Side-chain swaps in a minibinder against a Slackia PIN domain nuclease

Target, a PIN domain nuclease from Slackia (possibly one domain of the protein): MRLLLDTNALIDLFGRRQLFFADCERLMLMRLFGDAELWTSAKSYTDVFYVLKKPLGSEAVQRMFSKSMEYLNVCSIDGADIARAASLEWPDFEDCLVSVAAEKIKADYILTRDVRGFSASKIPACSATEFFEEYGRSKGVFYDVEG

Starting binder, 70 residues: MSEEFRITREDILDLIRENKEKVKALKAITDALEEEGDPDSEELQKAKANKRSLQSDIKTLEDIYEKYKQ

Backbone model:
């Protein structure tokens, strides 16, 4: 299974924000057990750098990017992707480009906090929380550590 | 519906052990390829990259295991 993280989901994974910490651990466990590949687009890395450079500093963000190559797969974005995204004329071009990347890698889901932005996507979009709730319901597999 | 599966701390330990065995196997492969003397071989570089990824995974699994240790 291939899960593509949009920019905000990627920031959550890198920042380990308190509200999303459990879902970030579930994503890592799902990957570590071999049940999913975690993907993002190359475009999202520039957005994350822009957001995180000021609070964390350039060197720390770049080290985070280097380490992320150990657990994330990155979809390239080229001129044909731009042309295709532009031709679709979505209200949010950035979300469209993420959807184009998701199609290129044949992603099973786009993980995002803003599902409405992907309403026209051929690849289904959901939050990480919604994904794990539905996966647990339909597959009976839970990525929670029992003690 | 499907059988319910939940991760235990012992499942994490089993995965750590399994990944450590894979690292040992990859070390044997990289040692053999390095002895053949082509440091730029694609096969050697892929094996080194796989070994680094598994070592990173082991560290992540160990951190998770310690988090839930009681």
């Amino acid at each position: 299974m291939r899960l593509l993280l949009d920019t905000n989901a990627l920031i959550d994974l890198f920042g380990r924000r308190q509200l999303f910490f459990a879902d970030c651990e579930r994503l890592m466990l799902m990957r570590l057990f071999g049940d999913a590949e975690l993907w993002t687009s190359a475009k999202s890395y520039t957005d994350v750098f822009y957001v995180l450079k000021k609070p964390l500093g350039s060197e720390a963000v770049q080290r985070m990017f280097s380490k992320s190559m150990e657990y994330l797969n990155v979809c390239s974005i080229d001129g044909a992707d731009i042309a295709r995204a532009a031709s679709l004329e979505w209200p949010d071009f950035e979300d469209c480009l993420v959807s184009v990347a998701a199609e290129k890698i044949k992603a099973d889901y786009i993980l995002t906090r803003d599902v409405r932005g992907f309403s026209a996507s051929k690849i289904p979009a959901c939050s990480a929380t919604e994904f794990f709730e539905e996966y647990g319901r339909s597959k009976g597999v839970f990525y929670d550590v029992e003690g | 519906m499907s059988e319910e599966f939940r991760i235990t701390r012992e499942d994490i330990l089993d995965l750590i052990r399994e990944n450590k065995e894979k690292v040992k196997a990859l070390k044997a492969i990289t040692d053999a390829l390095e002895e053949e003397g082509d440091p730029d071989s694609e096969e050697l570089q892929k094996a080194k990259a796989n070994k680094r990824s598994l070592q990173s995974d082991i560290k992540t699994l160990e951190d998770i295991y310690e988090k839930y240790k009681q």

The target's site combines a hydrophobic helical patch (Leu29, Leu32, Phe33), nearby charges (Glu25, Arg31, Glu70) and a C-terminal tail (Gly140 to Gly147). The binder lays its N-terminal loop along that tail and sets helices 1 and 2 against the patch.

All structures and binding effects here are computed, not measured. Each mutant is built from and compared with the reference, the best design so far. Swapped residues always belong to the binder, and the partners they contact belong to the target.

1. What do M1D, I7G, T8I and L15V do? Met1 has no steady partner, and Thr8 grazes the tail. Ile7 rests on Leu29, Phe33 and Tyr143, and Leu15 on Leu32 and Phe33. Prediction: The mutant is far less likely to bind, by the model, and has no reliable placement. Shrinking residues 7 and 15 probably uncovers the hydrophobic patch.

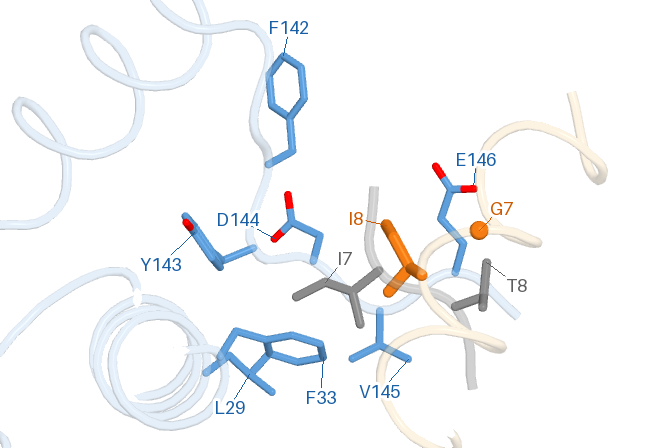
I7G and T8I overlaid on the earlier pose near target Leu29, Phe33 and Tyr143, with old side chains gray, new ones orange and target residues blue. Throughout, dashed lines are the polar contacts of just the one model drawn; the discussion ignores those that don't recur across predictions.

2. How do M1F, E3D, E4I and R6Q fare? Met1 and Glu3 contribute little contact. Glu4 and Arg6 lie against Phe142, and Arg6 also packs and forms a salt bridge with Glu146. Prediction: The modelled interaction gets weaker. Ile4 keeps Phe142, but Gln6 only brushes the tail, which may explain the decline.

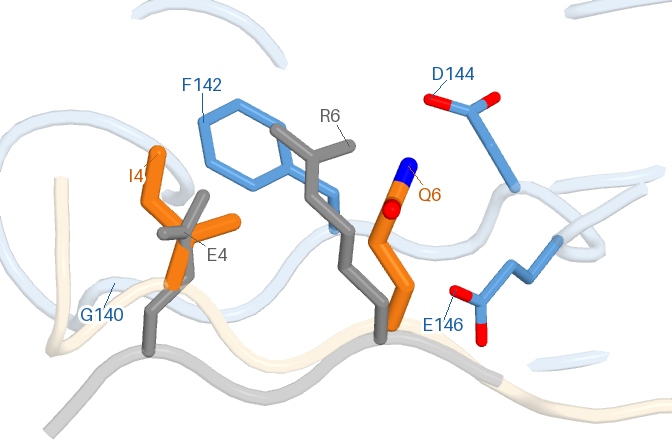
R6Q and E4I beside target Phe142, Asp144 and Glu146.

3. What about E3L, E4Q, R6F and T60I? Glu3 skims the tail, Glu4 meets Phe142, Arg6 meets Phe142 and Glu146, and Thr60 in helix 2 touches Leu32. Prediction: The mutant comes out about level in the prediction, and the reference stays. Gln4, Phe6 and Ile60 preserve the packing, suggesting that an aromatic ring can make up for the lost salt bridge.

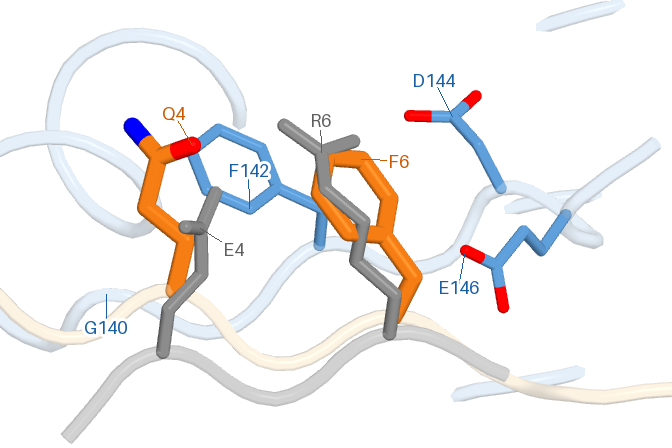
R6F and E4Q beside target Phe142 and Glu146.

4. What follows from S53T and Y68H in helix 2? Ser53 hydrogen-bonds to the backbone of Glu70. Tyr68 hydrogen-bonds to Glu25 and packs against it and Val145. Prediction: This is a better predicted binder and becomes the reference. His68 keeps those contacts, Thr53 loses its hydrogen bond, and binder Ile64 now reaches Glu25. The smaller ring may let the helix settle closer, though neither swap is tested alone.

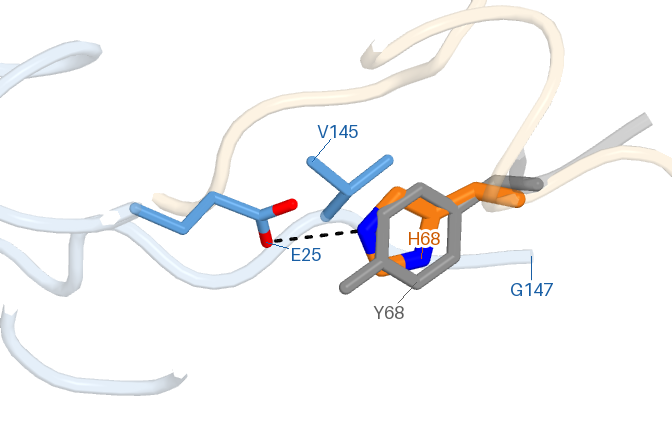
Y68H with target Glu25 and Val145.

5. How does the complex respond to D11E, T53N, D57E and L61N? Asp11 touches Phe33, and Thr53 skims Arg31 and Glu70. Asp57 forms a salt bridge with Arg31 and, like Leu61, lies on Leu32. Prediction: The mutant falls far behind in the prediction, with no dependable bound arrangement. Polar Asn61 probably suits Leu32 poorly, and the longer acids may fit badly too.

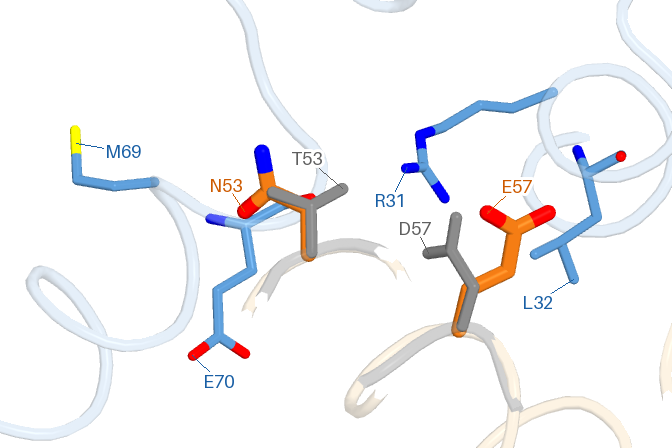
D57E and T53N overlaid on the earlier pose near target Arg31, Leu32 and Glu70.

6. What happens with R6A and D11L? Arg6 packs on the tail and pairs with Asp144 and Glu146, while Asp11 in helix 1 meets Phe33. Prediction: The pair is predicted to destabilize the complex greatly. Ala6 hardly reaches the tail, and Leu11, though hydrophobic, finds no lasting partner. Either loss could be responsible.

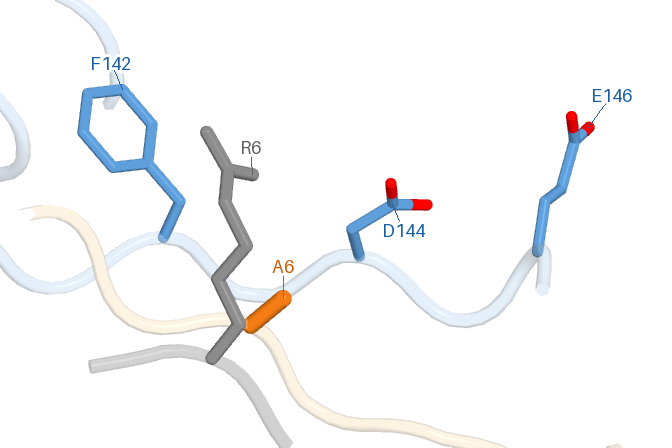
R6A near target Phe142, Asp144 and Glu146.

7. What do F5N, K59E, T60E and D63M bring? Phe5 rests on Val141 and makes backbone hydrogen bonds with Gly140 and Phe142. Thr60 touches Leu32, while Lys59 and Asp63 have no steady partners. Prediction: The modelled interaction gets stronger, and all four swaps are carried forward. Glu59 forms a salt bridge with target Lys67. Glu60 bridges to Arg16 and Arg17 while packing on Met28 and Leu32, and Met63 leans on Arg17. Asn5 still bonds to Gly140 and Phe142. Matching the target's positive charges probably outweighs the loss of binder Arg6's salt bridge to Glu146 and some packing on Phe142.

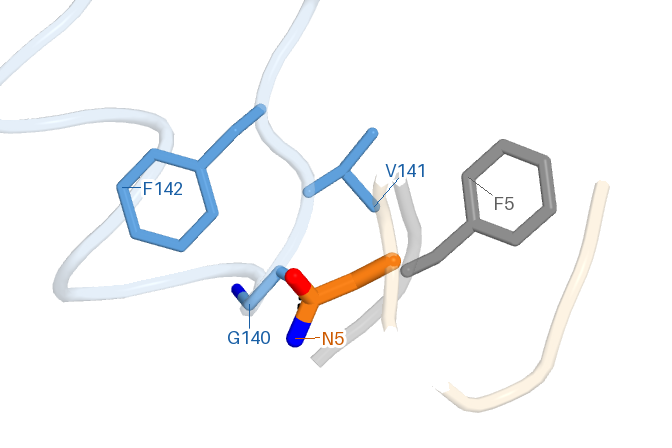
F5N alongside target Gly140, Val141 and Phe142.

8. Do R52N and M63F make a difference? Arg52 grazes Glu70, and Met63 lies against Arg17. Prediction: The modelled interaction is essentially unchanged, so neither is kept. Asn52 and Phe63 touch the same partners, and binder Glu59 gains a salt bridge with Arg17. Position 63 seems to accept either bulky side chain.

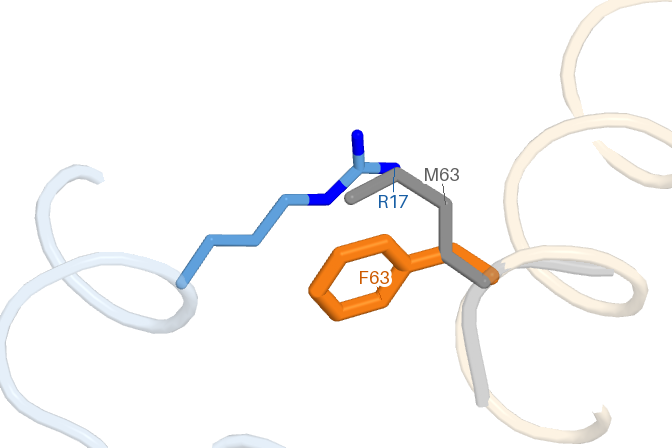
M63F next to target Arg17.

9. Where do I7P and S56G lead? Ile7 covers Leu29, Phe33 and Tyr143, with backbone bonds to Asp144 and Glu146. Ser56 touches Glu70. Prediction: The mutant is about as likely to bind, by the model, and is not adopted. Pro7 trades Leu29 for packing on Asp144 and Val145. Lacking a backbone NH, it loses the bond to Asp144 but keeps the one to Glu146. Gly56 makes little contact. Gains and losses may cancel.

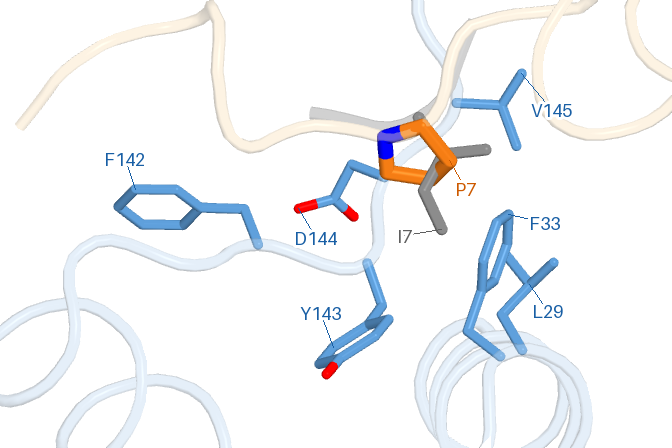
I7P among target Leu29, Phe33, Tyr143 and Val145.

10. What is the effect of E60D and H68R? Glu60 spans Arg16, Arg17, Met28 and Leu32. His68 hydrogen-bonds to Glu25 and packs against it and Val145. Prediction: This is a much poorer predicted binder. Asp60 retains only Arg16, probably because it is too short to reach the rest. Arg68 forms a salt bridge with Glu25 and keeps Val145, but no longer packs on Glu25.

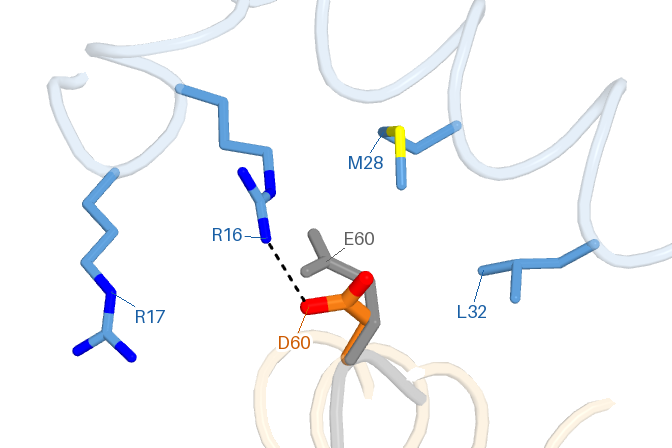
E60D facing target Arg16, Arg17, Met28 and Leu32.

11. How do L15P and R52K compare with the reference? Leu15 sits on Leu32 and Phe33, and Arg52 skims Glu70. Prediction: The mutant comes out far behind in the prediction, although Lys52 gains a salt bridge with Glu70. Pro15 loses Leu32 and probably distorts helix 1, since proline interrupts helical hydrogen bonding.

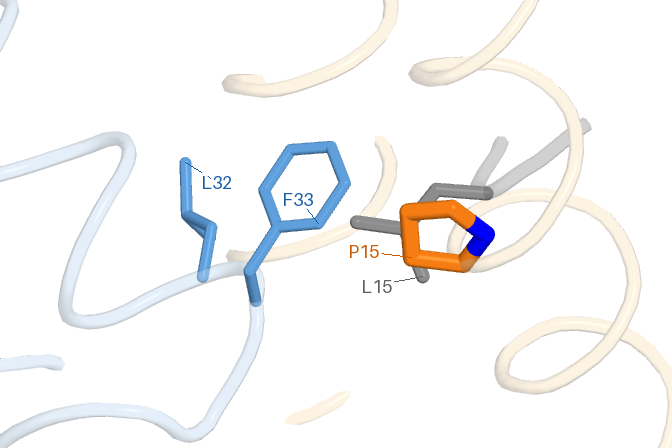
L15P against target Leu32 and Phe33.

12. What comes of E3H, I7P, R9L and I12L? Glu3 has no steady partner, and Arg9 brushes the tail. Ile7 covers Leu29, Phe33 and Tyr143, and Ile12 touches Val145. Prediction: The swaps are predicted to stabilize the complex, making this the reference. Leu12 reaches both Phe33 and Val145, Pro7 packs as in mutant 9, and His3 and Leu9 add little contact. Leu12 and Pro7 may together fill the space between patch and tail, but no swap is isolated.

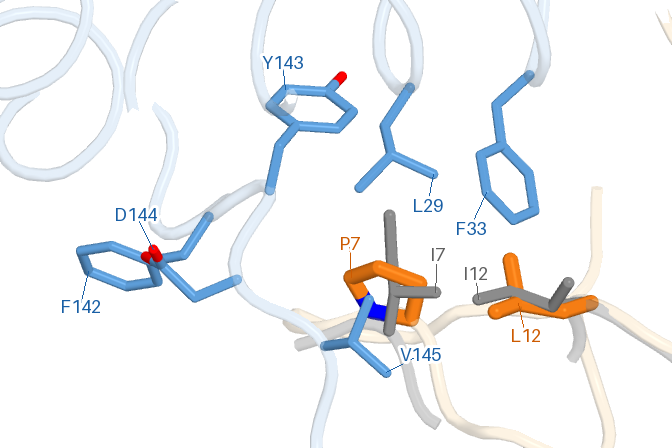
I7P and I12L near target Phe33, Tyr143 and Val145.

13. What results from M1F, R6E, P7G and L61A? Met1 now touches Phe33, Arg6 meets Phe142 and Glu146, Pro7 packs on Phe33 and the tail, and Leu61 covers Leu32. Prediction: Binding is much less likely, by the model, and no convincing pose emerges. Gly7 and Ala61 remove hydrophobic bulk, and Glu6 may be repelled by the acidic tail.

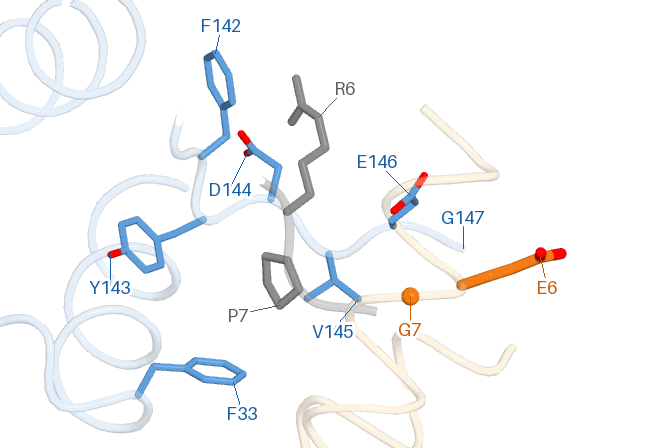
P7G and R6E overlaid on the earlier pose near target Phe33, Asp144 and Glu146.

14. How do M1I, R6K, L12I and H68F turn out? Met1 touches Phe33, Arg6 meets Phe142 and Glu146, Leu12 spans Phe33 and Val145, and His68 contacts Glu25 and Val145. Prediction: The modelled interaction gets much weaker. Ile1 and Lys6 keep their partners, but Ile12 loses Val145. Phe68 cannot hydrogen-bond to Glu25, and binder Ile64 also loses that residue, a plausible source of the decline.

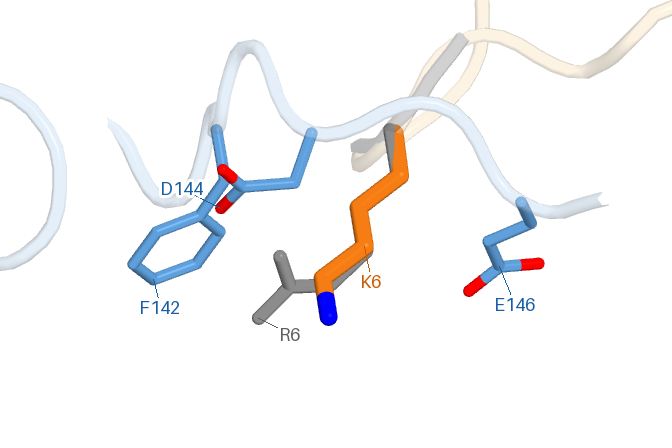
R6K beside target Phe142, Asp144 and Glu146.

15. What do H3M, N5I, R6Q and P7F change? His3 has no steady partner, Asn5 pairs backbones with Phe142, Arg6 meets Phe142 and Glu146, and Pro7 packs on Phe33 and the tail. Prediction: The result is a far poorer predicted binder. Ile5 and Phe7 add backbone bonds, but Phe7 gives up packing on Asp144 and Val145, and Gln6 hardly engages. Binder Met1 and Asp11 leave Phe33, perhaps displaced by the larger ring.

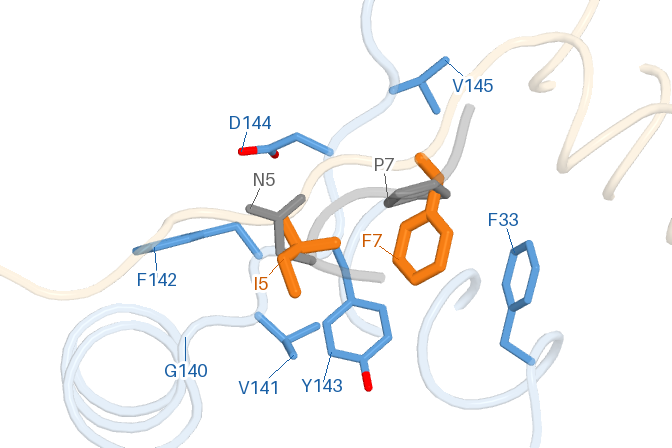
P7F and N5I along target Phe33 and Gly140 to Val145.

16. What about N5A, S56V, E59Q and E60D? Asn5 pairs backbones with Phe142, Ser56 touches Glu70, Glu59 bridges to target Lys67, and Glu60 spans Arg16, Arg17, Met28 and Leu32. Prediction: This mutant comes out behind in the prediction. Ala5 keeps its backbone bond and Val56 adds packing on target Lys67, but Gln59 loses the salt bridge and Asp60 holds only Arg17. As in mutant 10, aspartate appears too short.

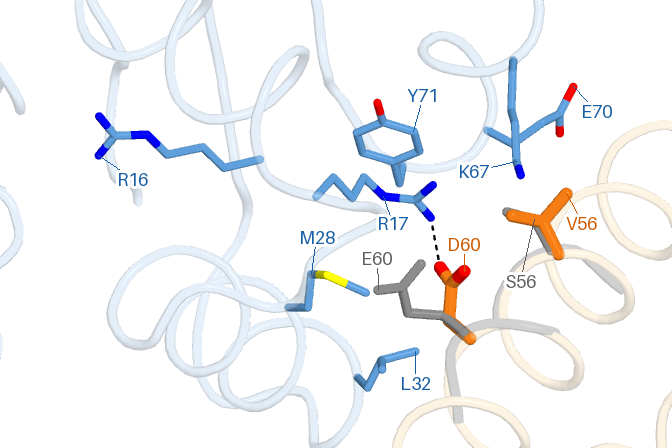
E60D and S56V with target Arg16, Arg17, Lys67 and Glu70.

17. What happens under E4N, P7V, D11P and R52E? Glu4 grazes Val141, Pro7 packs on Phe33 and the tail, Asp11 touches Phe33, and Arg52 meets Glu70. Prediction: The swaps are predicted to destabilize the complex severely, leaving its arrangement uncertain. Pro11 may disturb helix 1 and Glu52 may repel Glu70, so valine's own effect is unknown.

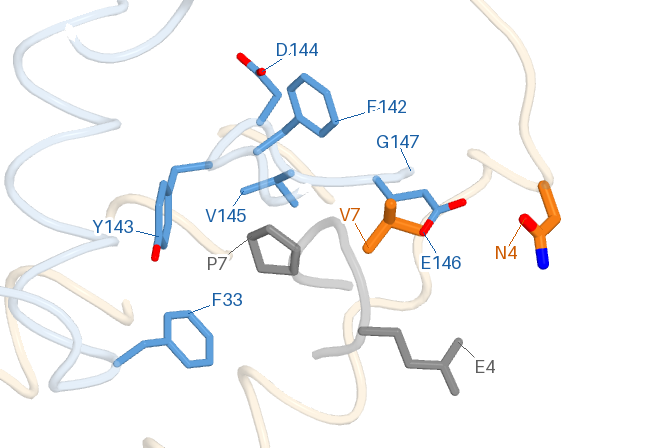
P7V and E4N overlaid on the earlier pose near target Phe33, Phe142 and Tyr143.

The best design overall is mutant 12, which also carries the swaps of mutants 4 and 7. It is a far better predicted binder than the start, with a confidently modelled interface.

Final binder: MSHENRPTLEDLLDLIRENKEKVKALKAITDALEEEGDPDSEELQKAKANKRTLQSDIEELEMIYEKHKQ

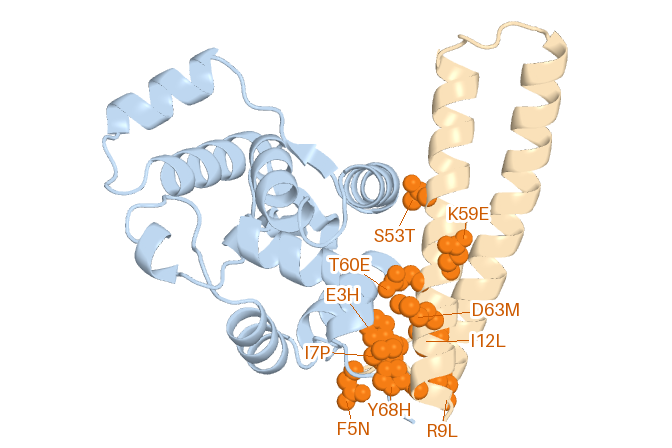
The final complex, with the target pale blue, the binder pale orange and side chains that differ from the start as orange spheres.

What does this target want from a binder? The predictions favor hydrophobic cover for its Leu29, Leu32 and Phe33, supplied by binder Pro7 (or isoleucine), Leu12, Leu15, Leu61 and Ile64. Along the tail, they favor backbone hydrogen bonds from binder positions 5 and 7, with arginine, or possibly phenylalanine, at 6.

Around that core, they favor matched polar groups: binder Asp57 for target Arg31, Glu59 for target Lys67, and the long Glu60 for target Arg16 and Arg17, with a bulky residue at 63 beside it. Binder His68 offers a compact hydrogen-bonding ring to target Glu25.

The models argue against glycine at 7, replacing Asp11, small or polar residues at 15 and 61, aspartate at 60, arginine or phenylalanine at 68, and proline within helix 1. Since every mutant combines swaps, these preferences are inferences about individual positions.